# Antibody edits around a tyrosine of a DUF4907 protein

A tyrosine on a beta strand sits at the centre of this site, ringed by antibody side chains. It belongs to the target, a DUF4907 domain-containing protein from Bacteroidaceae. Nothing here has been measured: every structure and outcome is a computed prediction.

Target sequence: MKQTHQASTGILLLMSLCLCFCTGRKMQDRQQLFTCSPFPTAQGYGYVILQGSDTLIYQPFIPAIGGRRTFPTETQAKNTGQLVVQKLSEGKSPTLTREEVQNCLNKNSH

Starting antibody Fv: VH: QVQLVESGGGVVQPGGSLRLSCAASGFNFSSYQMHWVRQVPGKGLEWVAIIFVYGGNKYYADSVQGRFTISRDNSKKTLFLRMNSLRAEDTAVYYCAKLPFFESPRSYWGQGTLVTVSS VL: DIQMTQSPSTLSASVGDRVTITCRASQGVSDYLAWYQQKPGKAPKLLIYKASNLASGVPSRFSGSGSGTEFTLTITSLQPEDFATYYCQQPYDLGTFGQGTKVEIK

This is the structural model for those sequences.
């Protein structure tokens, strides 16, 4: 009679532990790895920001600057998108200021 | 089990407005871009709108630009389409969907909700 | 916008036939192309993603190929359940669809 209580308690404990562990692992895996992928547009270049395989940001135009201007080069698109990746990895807003964008466009001066 | 359930379809007069809703469950809704796709009965699929994960990052087909607004409430796992200035050619079944995009292989579709624009 | 053109619009075939459907993009989409099957009254079902990868649960008689602007869906031995309408979709730039190809019984 006493052994049946022990077996029931052990099964319940294992099921609870398994559930918490699985949930925690799924959450952690999804919080990994932001990446930037530049892509050609008809007029120039843009970037996408990915988390794993899912697209979080689609940016075909230069952000923060008025108009519908694209990046002239793949490198400029990639450099700008990498700043977004850096901000997201630090837990910050992915929004770029005009100054930040201009600095990314002018990096070749150094 | 992934589910997308559209609601808010119906009959409306030309120039009228409707708001479609899509309740999502069984996946991490807040992490995915989401789409509206429509289909005139007996005709092909037409992409309508897409909204990405962050803020005002959203885009529309030329045929609905300026009249339709896609939005999302991640806390309620709900996607919306507000349709204004409706025309007869907007009559269709409207699907809430997650489609493949760049590297993503995922595809989820709702059952659709019928919108009829008729006098 | 990227325009997607499918060929043919309608195709008549018999069970056991090899069926080929083509899709042309108005500009390059790399290998970002998906194929869907749709039966009347149902939502579309994903068959192929990224030009050549079978979606989960899709029979191996379906295959996709191509890159850039030219893509092909092939069914190597048509089955009764394969009579449906097929759509290509480019998930590269906002996500436009081809006009559809209806595969019907001869």
């Amino acid at each position: 009679m006493k052994q049946t209580h022990q077996a029931s308690t052990g099964i319940l404990l294992l099921m609870s532990l398994c559930l918490c562990f699985c949930t925690g692992r799924k959450m952690q895996d999804r919080q990994q790895l932001f990446t930037c992928s530049p892509f050609p547009t008809a007029q120039g270049y843009g970037y996408v920001i990915l988390q794993g395989s899912d697209t979080l940001i689609y940016q075909p135009f230069i952000p923060a600057i008025g108009g519908r201007r694209t990046f002239p080069t793949e490198t400029q698109a990639k450099n700008t998108g990498q700043l977004v990746v850096q901000k997201l990895s630090e837990g910050k807003s992915p929004t770029l200021t005009r100054e930040e964008v201009q600095n990314c466009l002018n990096k070749n001066s150094h | 089990q992934v589910q997308l359930v559209e609601s808010g379809g119906g009959v409306v007069q030309p120039g009228g407005s409707l708001r479609l809703s899509c309740a999502a469950s069984g996946f991490n809704f807040s992490s995915y871009q989401m789409h509206w796709v429509r289909q005139v009965p007996g005709k092909g699929l037409e992409w309508v709108a897409i909204i990405f994960v962050y803020g005002g990052n959203k885009y529309y087909a030329d045929s609905v630009q300026g009249r339709f607004t896609i939005s999302r409430d991640n806390s309620k796992k709900t996607l919306f389409l507000r349709m204004n200035s409706l025309r007869a050619e907007d009559t269709a079944v409207y699907y809430c969907a997650k489609l493949p995009f760049f590297e993503s292989p995922r595809s989820y579709w709702g059952q659709g909700t019928l919108v009829t624009v008729s006098s | 916008d990227i325009q997607m053109t499918q060929s043919p619009s309608t195709l008549s075939a018999s069970v056991g036939d090899r069926v080929t459907i083509t899709c042309r993009a108005s500009q390059g989409v790399s290998d970002y192309l998906a194929w869907y099957q749709q039966k009347p009254g149902k939502a579309p079902k994903l068959l192929i993603y990224k030009a050549s990868n079978l979606a989960s649960g899709v029979p191996s008689r379906f295959s996709g190929s191509g890159s850039g602007t030219e893509f092909t869906l092939t069914i190597t031995s048509l089955q009764p359940e394969d009579f449906a309408t097929y759509y290509c979709q480019q998930p590269y730039d906002l996500g436009t669809f081809g006009q559809g190809t209806k595969v019907e019984i001869k």

HC and LC mark the antibody's heavy and light chains, numbered sequentially rather than by an antibody scheme. The central tyrosine is target Tyr58, on a strand running from Asp54 to Gln59. Each design is built on and compared with the current lead, initially the starting antibody.

## Design 1: HC Val53Arg/Tyr59Asn

In CDR-H2, HC Val53 packs against target Leu56 and pairs with it backbone to backbone. HC Tyr59 hydrogen-bonds to the backbone of target Tyr58 and lies against that residue and Pro60.

Predicted binding is greatly reduced, and no reliable pose emerges. Arginine brings charge to a hydrophobic contact, while asparagine lacks tyrosine's reach; either could be responsible.

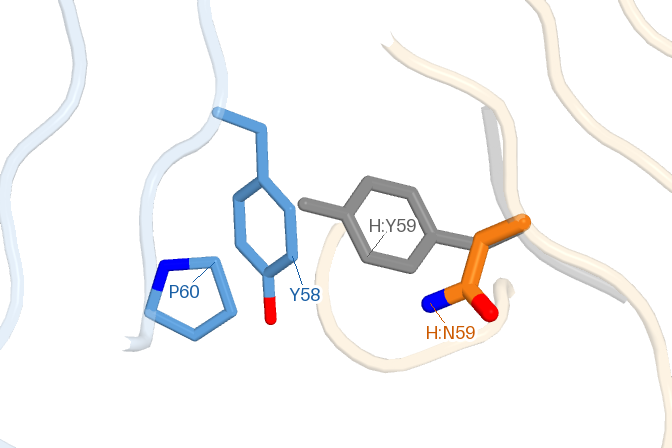
HC Tyr59Asn, overlaid on the earlier pose, near target Tyr58 and Pro60, with old side chains gray, new ones orange and target residues blue. The close-ups each come from a single predicted structure, whose polar contacts are dashed; the text follows the consensus of the predictions, so the two can differ.

## Design 2: HC Asn57Glu/Ser104Asn

HC Asn57 hydrogen-bonds to the target Tyr58 backbone. In CDR-H3, HC Ser104 pairs with the backbone of target Ser53 and hydrogen-bonds to Asp54.

The edits are expected to hurt badly. The complex cannot be modelled with confidence, but one possibility is that glutamate, unlike asparagine, cannot donate a hydrogen bond to the strand.

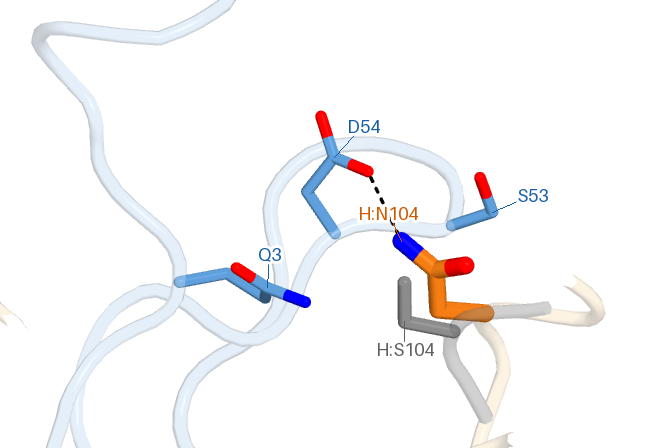
HC Ser104Asn with target Gln3, Ser53 and Asp54.

## Design 3: HC Phe102Glu/Ser104His

HC Phe102 rests on target Phe39, Val48 and Tyr58, while HC Ser104 meets target Ser53 and Asp54.

This pair is predicted to weaken binding sharply, leaving the pose uncertain. A carboxylate probably suits that hydrophobic patch poorly, though histidine may contribute.

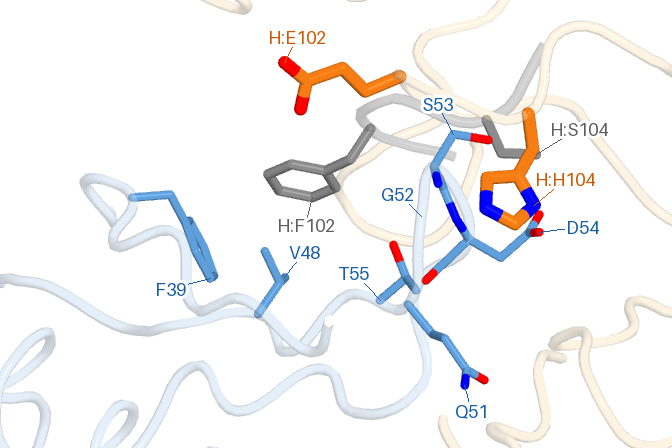
HC Phe102Glu/Ser104His, overlaid on the earlier pose, near target Phe39, Val48, Ser53 and Asp54.

## Design 4: HC Tyr54Phe/Ser104Asp

HC Tyr54 nestles among target Leu56, Ile57, Leu88 and Pro94. HC Ser104 hydrogen-bonds to target Asp54.

Predicted binding is reduced. Phenylalanine keeps the same neighbours, and aspartate keeps the backbone pairing but puts negative charge beside target Asp54. Repulsion is the likelier explanation.

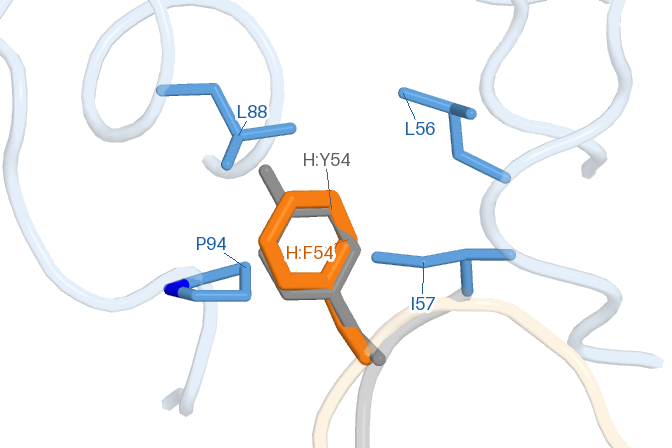
HC Tyr54Phe with target Leu56, Ile57, Leu88 and Pro94.

## Design 5: HC Phe102Trp and LC Asp93Ser

HC Phe102 covers target Phe39, Val48 and Tyr58. In CDR-L3, LC Asp93 hydrogen-bonds to target Tyr58.

Predicted binding is improved, and this becomes the current lead. Tryptophan contacts target Ser37, Phe39 and Val48, while serine only grazes Tyr58. Hydrogen bonds from HC Ser104 to target Asp54 and from LC Tyr92 to the target Pro40 backbone disappear. The larger ring may cover the patch better, or shedding the LC charge may help.

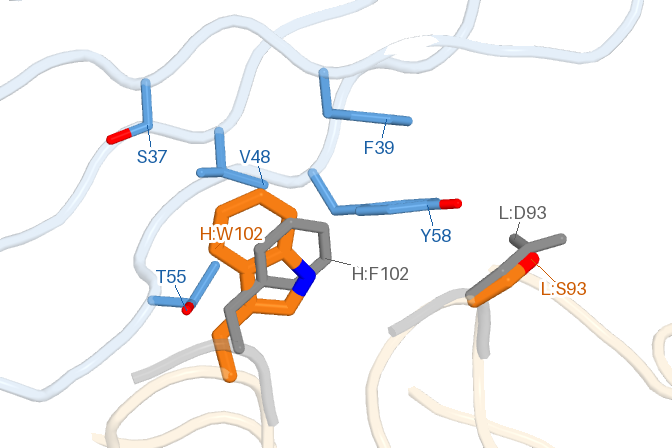
HC Phe102Trp and LC Asp93Ser with target Ser37, Phe39, Val48 and Tyr58.

## Design 6: HC Ser104Ala/Pro105Tyr

HC Ser104 now holds target Ser53 through its backbone, and HC Pro105 just brushes the same residue.

Predicted binding is essentially unchanged, so the current lead stays. Alanine preserves the pairing, tyrosine remains peripheral, and HC Phe101 gains a backbone hydrogen bond to target Thr55. The serine hydroxyl appears dispensable.

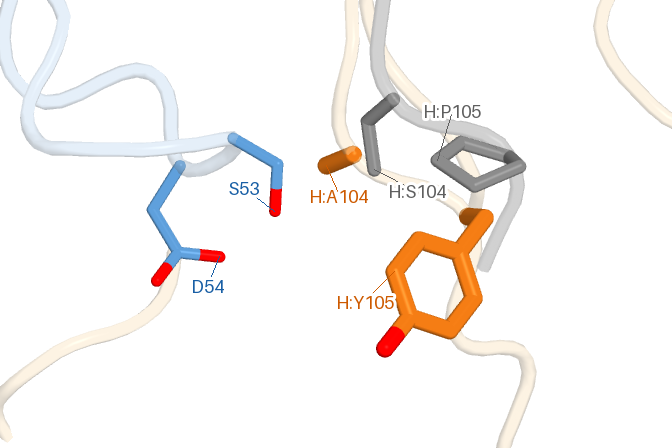
HC Ser104Ala/Pro105Tyr with target Ser53 and Asp54.

## Design 7: HC Tyr54Phe/Trp102Gly

HC Tyr54 sits among target Leu56, Ile57, Leu88 and Pro94, and HC Trp102 against target Ser37, Phe39 and Val48.

A large loss of binding is predicted, with no dependable pose. Since phenylalanine kept its contacts in design 4, suspicion falls on glycine, which leaves the hydrophobic patch uncovered and may loosen the loop.

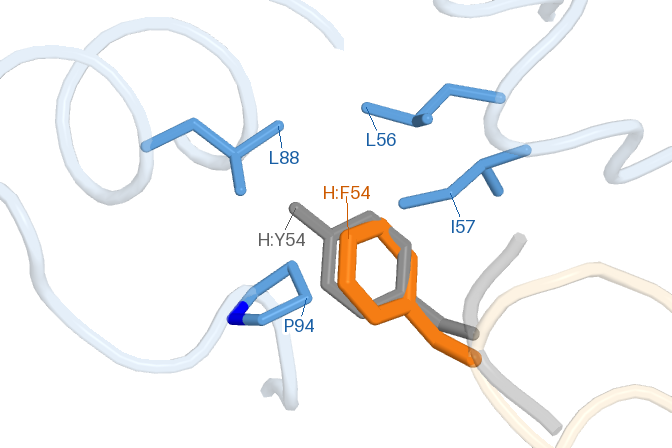
HC Tyr54Phe with target Leu56, Ile57, Leu88 and Pro94.

## Design 8: HC Tyr32Trp/Phe52Tyr

HC Tyr32, in CDR-H1, leans on target Asp54. HC Phe52 lies along target Thr55, Leu56 and Tyr58.

These edits are expected to hurt severely, and the model finds no convincing arrangement. Both residues stay aromatic but grow, so crowding is plausible.

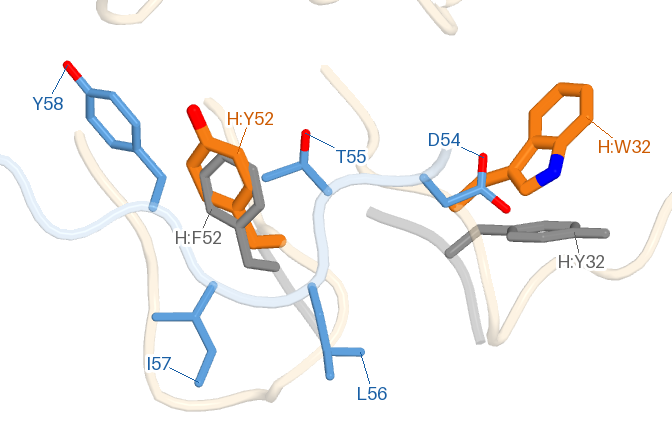
HC Tyr32Trp/Phe52Tyr with the target strand from Asp54 to Tyr58.

## Design 9: HC Tyr32Ser/Arg106His

Both positions face target Asp54: HC Tyr32 packs against it and HC Arg106 forms a salt bridge.

The pair is predicted to strengthen binding and joins the design 5 edits in the current lead. Neither new residue contacts the target consistently, so their contacts do not explain the gain. HC Lys98 forms a salt bridge with target Asp54 in this model, perhaps standing in for arginine.

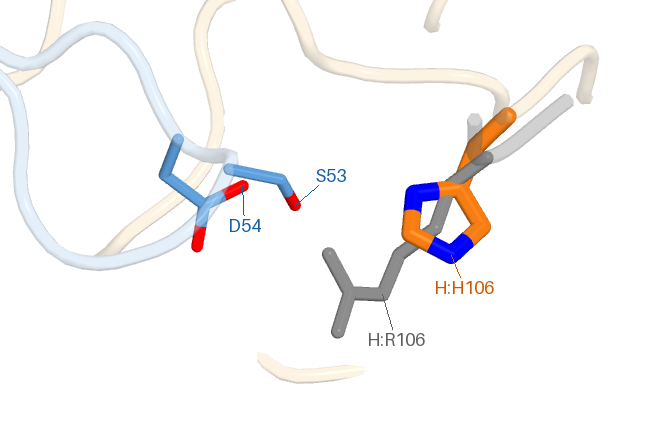
HC Arg106His with target Ser53 and Asp54.

## Design 10: HC Tyr54Val/Tyr59Phe

HC Tyr54 reaches across target Leu56, Ile57 and Pro94 to helical Leu88. HC Tyr59 combines packing with a hydrogen bond to the target Tyr58 backbone.

Predicted binding falls steeply. Valine gains backbone pairing with target Leu56 but misses Leu88; phenylalanine still packs but loses the hydrogen bond. Reach and the hydroxyl may both matter.

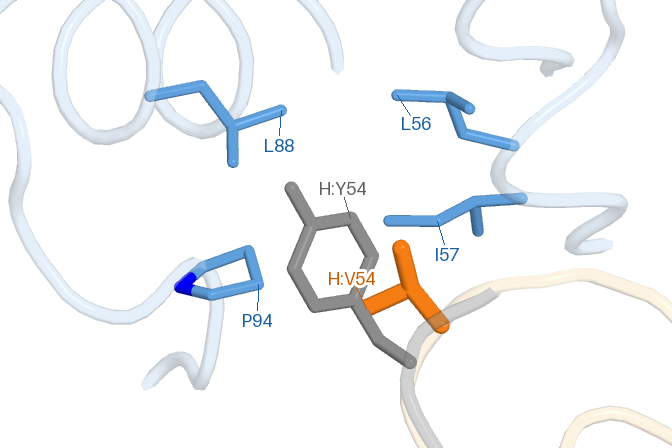
HC Tyr54Val with target Leu56, Ile57, Leu88 and Pro94.

## Design 11: HC Tyr59Val/Pro105Tyr

HC Tyr59 engages target Tyr58 and Pro60, whereas HC Pro105 hardly meets target Ser53.

This combination is expected to hurt greatly. Valine still touches target Tyr58 but loses Pro60 and the hydrogen bond, and the new tyrosine finds no lasting contact. HC Pro105Tyr was tolerated in design 6, which points to valine.

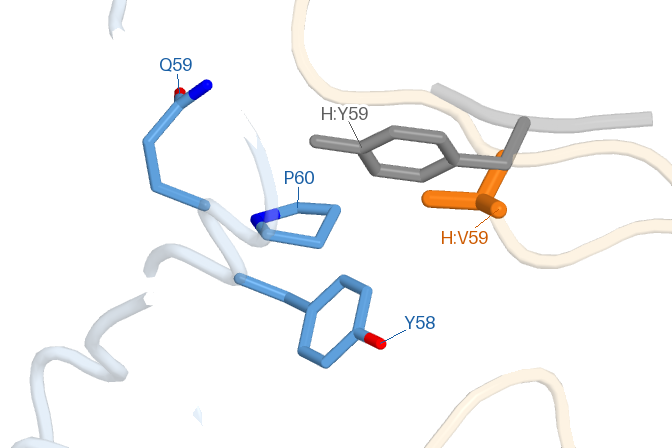
HC Tyr59Val with target Tyr58, Gln59 and Pro60.

## Design 12: HC Ser31Tyr/Asn57Ser

HC Ser31 skims target Asp54 and Leu56. HC Asn57 packs against target Ile57 and hydrogen-bonds to the Tyr58 backbone.

Predicted binding is much reduced. Tyrosine reaches target Gln51, serine keeps the hydrogen bond but loses Ile57, and HC Tyr54 gains backbone pairing with target Leu56. Lost packing or added bulk may outweigh the new contacts.

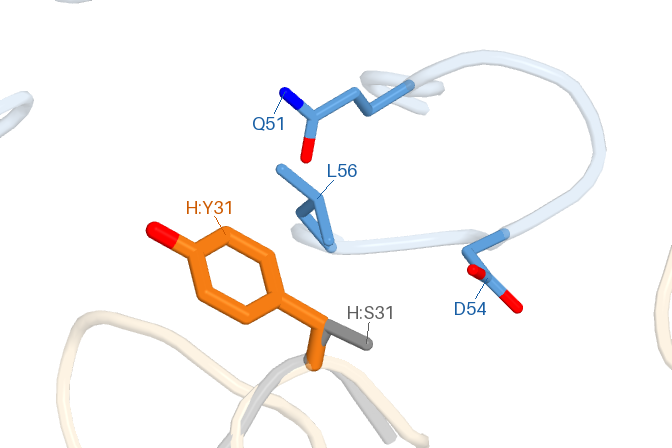
HC Ser31Tyr with target Gln51, Asp54 and Leu56.

## Design 13: HC Ser31Leu/Phe52Ile

HC Ser31 lies at the fringe, near target Asp54 and Leu56, while HC Phe52 presses on target Thr55 and Tyr58.

The edits are predicted to weaken binding greatly. The antibody shifts: leucine meets target Leu56, and isoleucine only glances off Tyr58, Gln59 and Pro60. New contacts form, including with target Phe61 and Arg68, but HC Val53 loses its backbone pairing and HC Tyr54 leaves target Leu56 and Leu88. The flat ring may help keep CDR-H2 aligned.

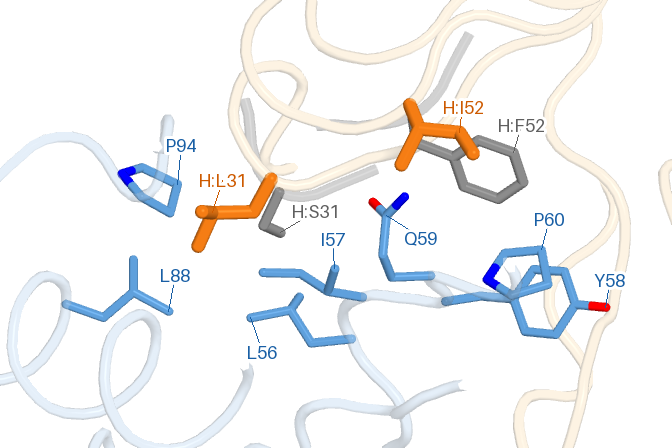
HC Ser31Leu/Phe52Ile, with the old binder overlaid on the new pose, near target Leu56, Tyr58, Gln59 and Pro60.

## Design 14: HC Ser31His/Val53Trp

HC Ser31 lightly touches target Asp54 and Leu56. HC Val53 holds target Leu56 by packing and backbone pairing.

Much weaker binding is expected. Histidine stays marginal, and tryptophan packs against target Leu56 without the pairing. HC Asn57 also loses its grip on target Ile57 and Tyr58, suggesting that bulk pushes the loop off the strand.

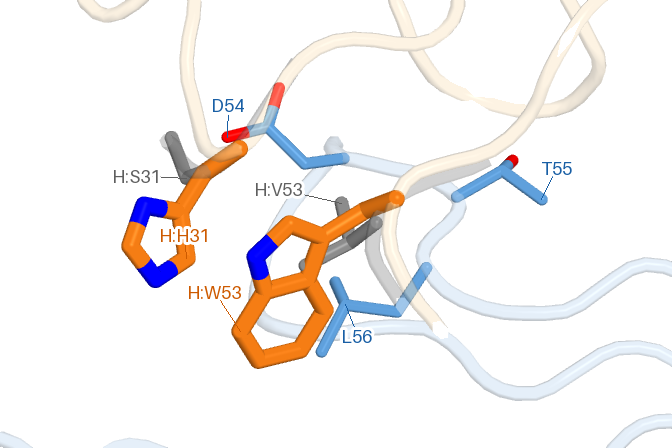
HC Ser31His/Val53Trp with target Asp54, Thr55 and Leu56.

## Design 15: HC Phe52Leu and LC Ser93Val

HC Phe52 spans target Thr55 and Tyr58. In the current lead, LC Ser93 hydrogen-bonds to target Tyr58.

Predicted binding drops substantially. Leucine retains target Tyr58 but loses Thr55, and valine trades the hydrogen bond for packing against target Thr41. New contacts with target Gln59, Ala42 and Tyr58 apparently cannot compensate.

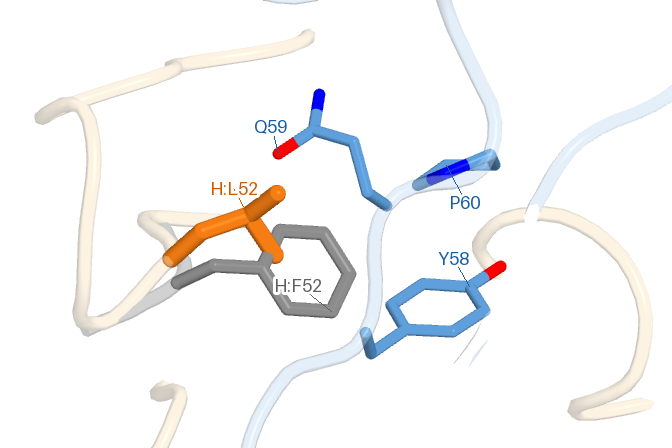
HC Phe52Leu, with the old binder overlaid on the new pose, near target Tyr58, Gln59 and Pro60.

## What this target wants from a binder

Design 9 is the best overall, carrying HC Tyr32Ser/Phe102Trp/Arg106His and LC Asp93Ser. It has a confidently modelled interface and stronger predicted binding than the starting antibody.

Final sequence: VH: QVQLVESGGGVVQPGGSLRLSCAASGFNFSSSQMHWVRQVPGKGLEWVAIIFVYGGNKYYADSVQGRFTISRDNSKKTLFLRMNSLRAEDTAVYYCAKLPFWESPHSYWGQGTLVTVSS VL: DIQMTQSPSTLSASVGDRVTITCRASQGVSDYLAWYQQKPGKAPKLLIYKASNLASGVPSRFSGSGSGTEFTLTITSLQPEDFATYYCQQPYSLGTFGQGTKVEIK

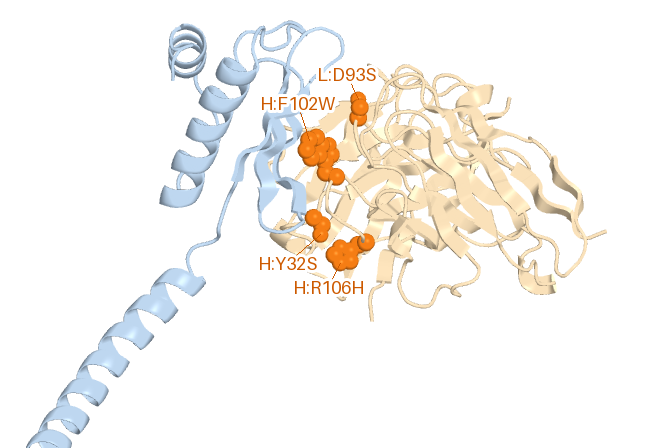
The final complex, with the target pale blue, the binder pale orange and side chains that differ from the start as orange spheres.

Because edits came in pairs, individual preferences remain inferences. The predictions favor enclosing target Tyr58 with aromatic HC Phe52, Tyr59 and Phe101, alongside LC Leu94 and a small polar residue at LC 93. Along the strand, they favor compact HC Val53 for backbone pairing, and HC Asn57 and Tyr59 for side-chain hydrogen bonds to the target backbone.

The hydrophobic patches appear to want large rings: HC Tyr54 reaching target Leu88, and HC Trp102 over target Phe39 and Val48. Near target Ser53 and Asp54, serine or alanine suits HC 104, and HC Lys98 supplies positive charge without need for HC Tyr32 or Arg106.

The predictions argue against negative charge beside target Asp54, glutamate or glycine at HC 102, bulk at HC 31 or 53, and replacing HC Phe52 or Tyr59, even with close chemical relatives.